Designing a minibinder against a SnoaL-like protein

The surface this binder covers combines a short helical stretch, aromatic side chains on neighboring strands, and loops rich in acidic residues. It belongs to a SnoaL-like domain-containing protein from Actinomycetota. All structures and outcomes here are computed rather than measured, so each effect on binding is a computational prediction.

Target sequence: MGRDAVTGWVERYEQAWRAQDVDGLDRLFAEDARYLRSPYDPEPLEGLDAIRGFWADPTPFTMTAAVIAADGPDAVVRVEVRYGGDKPQEYRDLWVLRFGPDGRAELFEEWAYWPEKTYTVAE

Starting binder: GEERYEELLEVLEEEFPKADLRIARRLARALARSVSAEELREVLRIAREEGLEEARERLEEKLRRGLSPSIAANVAINAVAFFKQNGIYQ

Predicted starting complex, target first:
Amino acid sequence: MGRDAVTGWVERYEQAWRAQDVDGLDRLFAEDARYLRSPYDPEPLEGLDAIRGFWADPTPFTMTAAVIAADGPDAVVRVEVRYGGDKPQEYRDLWVLRFGPDGRAELFEEWAYWPEKTYTVAE
Amino acid sequence: GEERYEELLEVLEEEFPKADLRIARRLARALARSVSAEELREVLRIAREEGLEEARERLEEKLRRGLSPSIAANVAINAVAFFKQNGIYQ
């Protein structure tokens, strides 16, 4: 996929997220897509049903996104997300994506990082 | 509802203060249809004292009150994976 097609996919993802369009995720993800919420995700979401069951988050947000690489079916998008309200939060993310021939994601892997994130949870 | 979600998220933040809040919010939303904050605390106690598989089974039973069997199973598996990632072992 070219950079314009990846940008279009990212825009549709943001629109789905703002609308909480869980039913419409079949336009973004392949039926057998894998979604890793972190690089060491101990239980990757395997398939569209698993993704739909865990995907929803109606918390209002702002985001910026830029496609930093697109090479055949593979792409990387740099993302920054902010949540406002009583507990403001932010994170930066790399979306590592692999697309199928119909333009739906077969792999979506998030490499999120936030202020004060540590290397281990035990500390 | 929204009250149950907020209570569940508060439990997750209290129990796992360094957890990935993106994941904690989604988990609280998935739980809110059928699991109370008190029930989540019980499941966490079971996870710590009896193990993650016992916690998964107990949580899935509660989730089936408001979710289809396949979704309840997926949410329960992902919940205990979140517990494990954030420091509850076996």

The 90-residue binder meets the target mainly through helix 2, the loop before it, and helix 5. Each design makes one edit to the baseline, the best design so far, which is initially the starting binder.

Taken alone, I77K may well make the binder hold the target more tightly. In helix 5, isoleucine only rests against target E43, while lysine keeps that contact and adds a salt bridge. The complementary charge is a likely reason, although binder R29 also gains polar contacts with target D57 and T59. I77K joins the baseline.

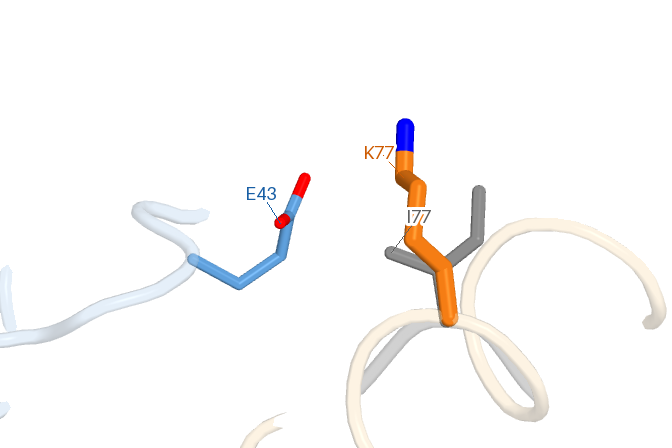
I77K beside target E43, with the old side chain gray, the new one orange and target residues blue. Throughout, dashed lines are the polar contacts of just the one model drawn; the text follows the consensus of the predictions, so the two can differ.

On this prediction, R29I in helix 2 leaves binding about the same. Arginine's salt bridge to target D57 and hydrogen bond to T59 give way to nonpolar contact with A56, D57 and P58. Binder R25 picks up a bridge to D57, which may compensate. The baseline keeps R29.

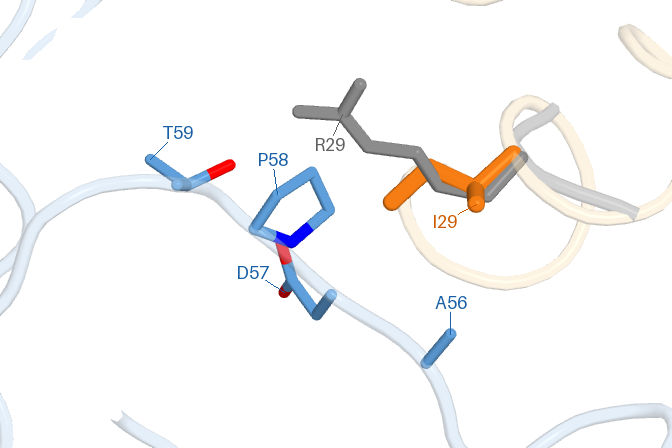
R29I with target A56, D57, P58 and T59.

Checked in silico, V75L looks like a wash. This helix 5 valine only grazes target G53, and the longer leucine reaches F54. The added hydrophobic contact brings no clear benefit, so valine stays.

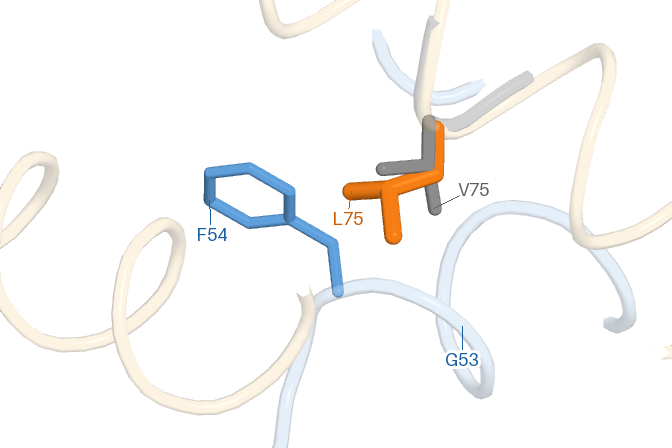
V75L with target G53 and F54.

The computed effect of R26I on binding is strongly detrimental. From helix 2, arginine lies against target F54 and hydrogen-bonds to Y35. Isoleucine keeps only the F54 contact, which suggests that the position needs a long polar tip as well as a hydrocarbon stem. The edit is dropped.

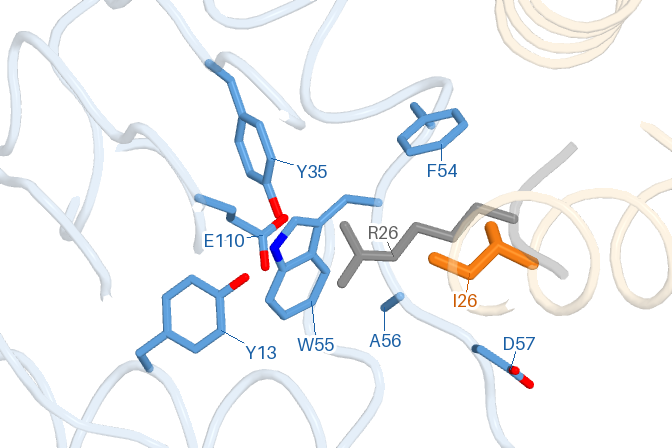
R26I among target residues including Y35, F54 and W55.

The D20N variant may well bind far less tightly than the baseline. Both side chains touch target W114 from the loop before helix 2, but binder R22 loses its hold on the target's R37 backbone and A112 and finds other hydrogen bonds. Aspartate's charge may help position that arginine, and it is retained.

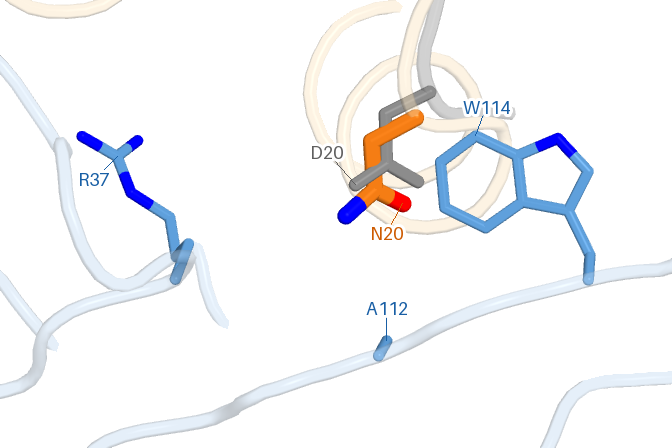
D20N with target R37, A112 and W114.

I23K would make binding much weaker, according to the prediction. This helix 2 isoleucine sits against target R37. Lysine stays there and adds a hydrogen bond to S38, but placing one positive charge beside another probably costs more than the bond returns. The baseline is unchanged.

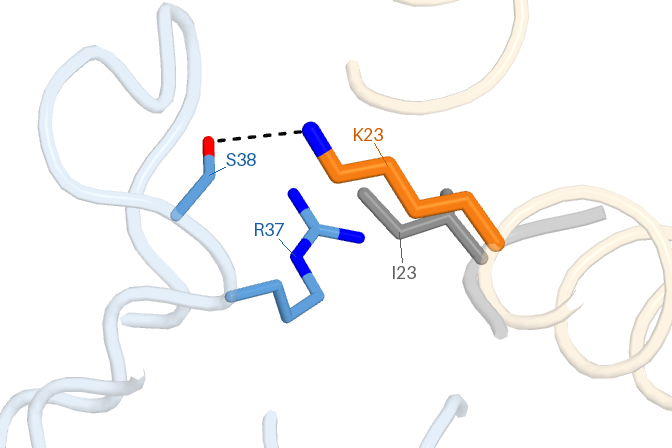
I23K with target R37 and S38.

In silico, R22I looks like a major downgrade. The helix 2 arginine forms a salt bridge with target E110, hydrogen-bonds to the R37 backbone, and lies against Y91 and A112. With isoleucine the complex cannot be modelled reliably, so its contacts are unknown. Arginine probably acts as an anchor, and it stays.

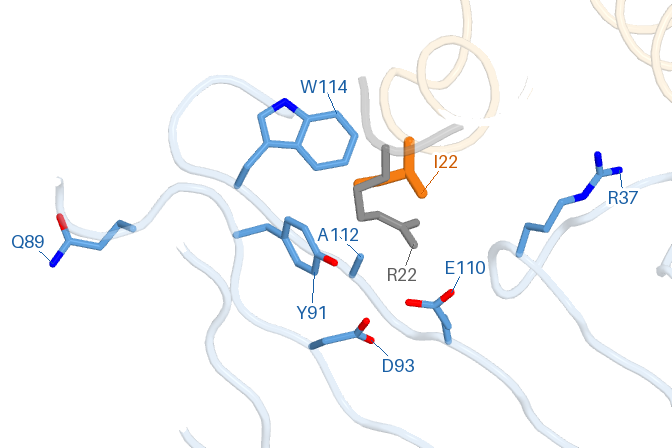
R22I among target residues including R37, Y91, E110 and A112.

The predicted effect of R25S is also very unfavorable. One turn further along, arginine touches target D57 and hydrogen-bonds to Q89. Serine is presumably too short to span these partners, though the variant's placement is too uncertain to confirm this. R25 is kept.

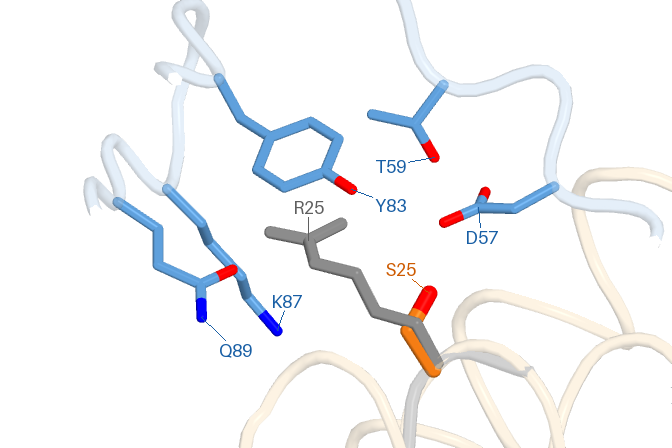
R25S, laid onto the earlier design's pose, with target residues including D57 and Q89.

By itself, D20P may well loosen binding relative to the baseline. Proline still touches target W114, so the contacts do not explain the loss. Like asparagine, it lacks the negative charge, though its predicted penalty is smaller. Aspartate remains.

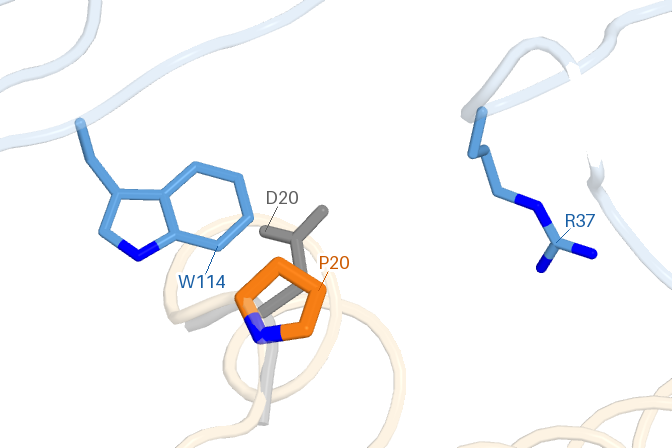
D20P with target R37 and W114.

On this prediction, Q85M makes little difference to binding. The helix 5 glutamine touches target P42, and methionine spreads onto R37 and D41 too. Elsewhere, contacts are traded, with binder R25 replacing R29 in the salt bridge to target D57. The wider footprint earns nothing clear and is not adopted.

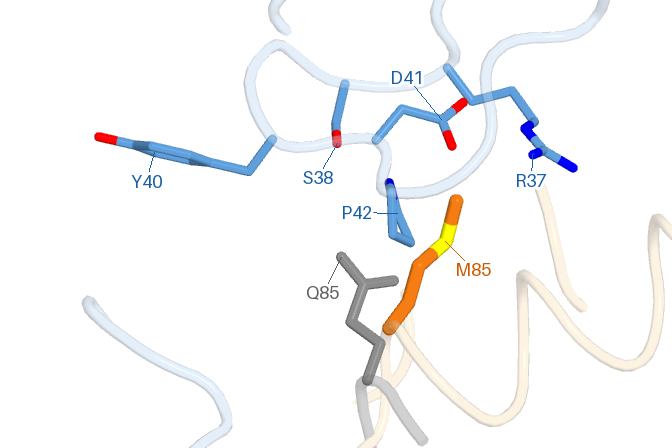
Q85M with target R37, S38, Y40, D41 and P42.

Modelled, I23D looks like a steep downgrade. Aspartate might seem a natural partner for target R37, but it forms no salt bridge and only brushes R37 and F54. Since both charges fare badly, isoleucine's nonpolar bulk is probably what suits this site, and it stays.

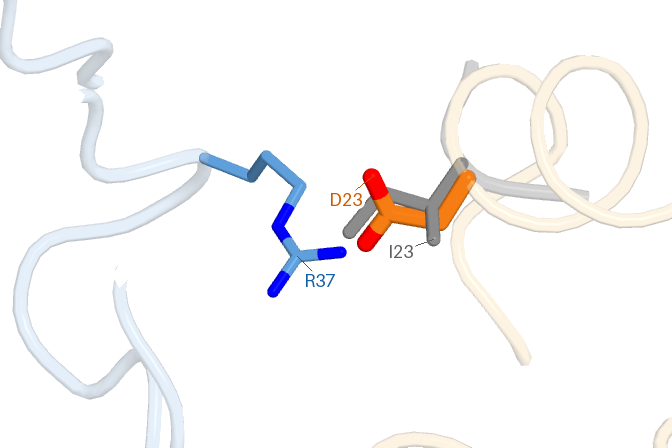
I23D beside target R37.

The computed effect of I71F on binding is favorable. In helix 5, isoleucine hardly reaches target D49 and G53, whereas phenylalanine settles against R52 and G53. Glycine leaves room on a helix surface that a flat ring can plausibly fill. Binder R26 also gains contact with target W55 and D57, while L27 and N78 lose some contacts. I71F enters the baseline.

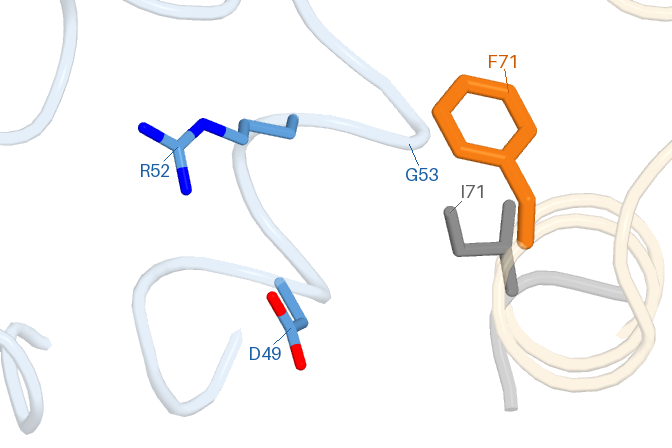
I71F with target D49, R52 and G53.

Added to this baseline, N78Y may well make binding far weaker. The helix 5 asparagine hydrogen-bonds to target R37. Tyrosine gives up that bond to lie against E43, L45 and F54, and binder R29 loses its polar contacts with target D57 and T59. A small, well-placed polar group seems worth more here than bulk, so N78 stays.

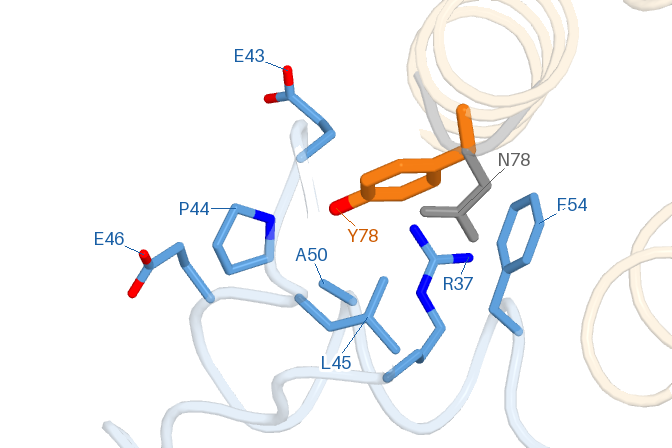
N78Y among target residues including R37, E43, L45 and F54.

V75T is predicted to make binding stronger. Threonine resembles valine in shape, with a hydroxyl replacing a methyl, and both only skim target G53. The contacts offer no explanation for the gain. V75T is carried into the baseline.

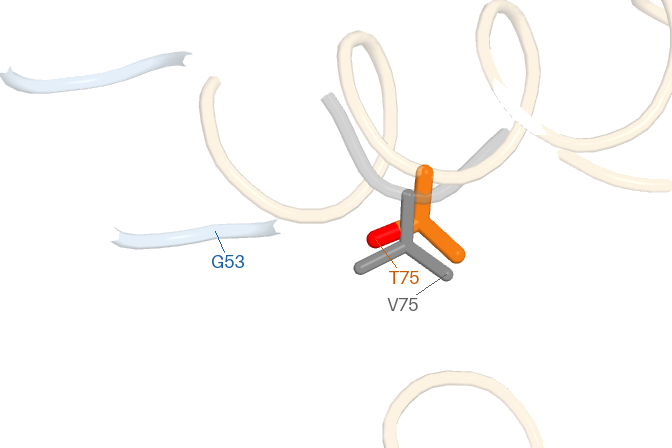
V75T beside target G53.

Checked computationally, N74I looks like a large downgrade. Both residues touch target A50 from helix 5, so the contacts leave the cause open. Isoleucine's branching or lack of polarity may fit poorly so near target D49. Asparagine is retained.

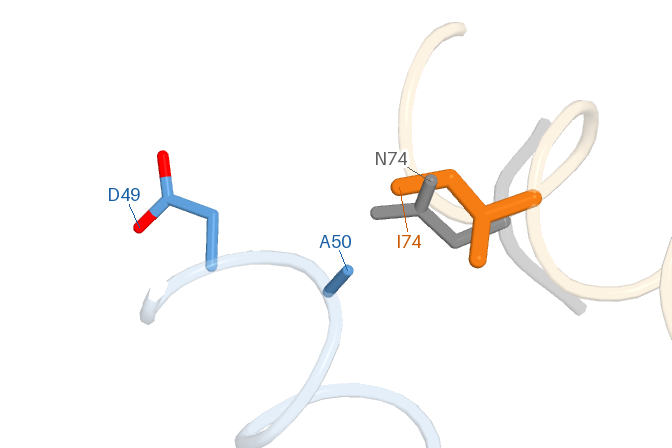
N74I with target D49 and A50.

The modelled effect of N78Y, now tried with T75 present, is again strongly detrimental. Tyrosine touches target E43, L45, A50 and F54 but once more forfeits the hydrogen bond to R37. The repeat supports the inference that extra surface cannot replace this bond, and the edit is discarded.

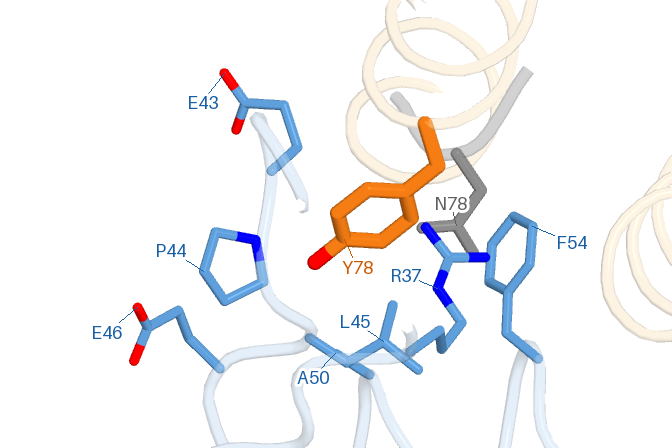
N78Y in the T75 background, among target residues including R37, E43, L45, A50 and F54.

The best design overall carries I71F, V75T and I77K, all in helix 5. It is predicted to bind far better than the starting binder, and its interface is modelled with confidence.

Final binder: GEERYEELLEVLEEEFPKADLRIARRLARALARSVSAEELREVLRIAREEGLEEARERLEEKLRRGLSPSFAANTAKNAVAFFKQNGIYQ

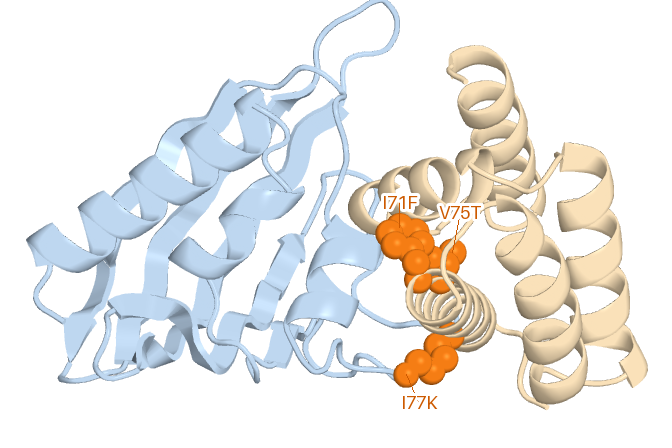
The whole final complex, with the target pale blue, the binder pale orange and the side chains that differ from the start as orange spheres.

For this target, the predictions favor long, basic side chains on helix 2. Binder R22 pairs with target E110, R25 reaches Q89 and D57, and R26 lies along F54 and W55. They also favor aspartate at binder position 20 and a nonpolar residue at 23, against target R37 and F54. On helix 5, they favor an aromatic ring at 71 over target G53, threonine at 75, lysine at 77 near target E43, and asparagine at both 74 and 78, the latter bonded to target R37.

Binder positions 29 and 85 appear tolerant of the hydrophobic replacements tried. The changes to avoid are shortening the arginines at 22, 25 and 26, removing the charge at 20, putting a charge at 23, and exchanging the asparagines at 74 and 78 for bulkier, more hydrophobic residues.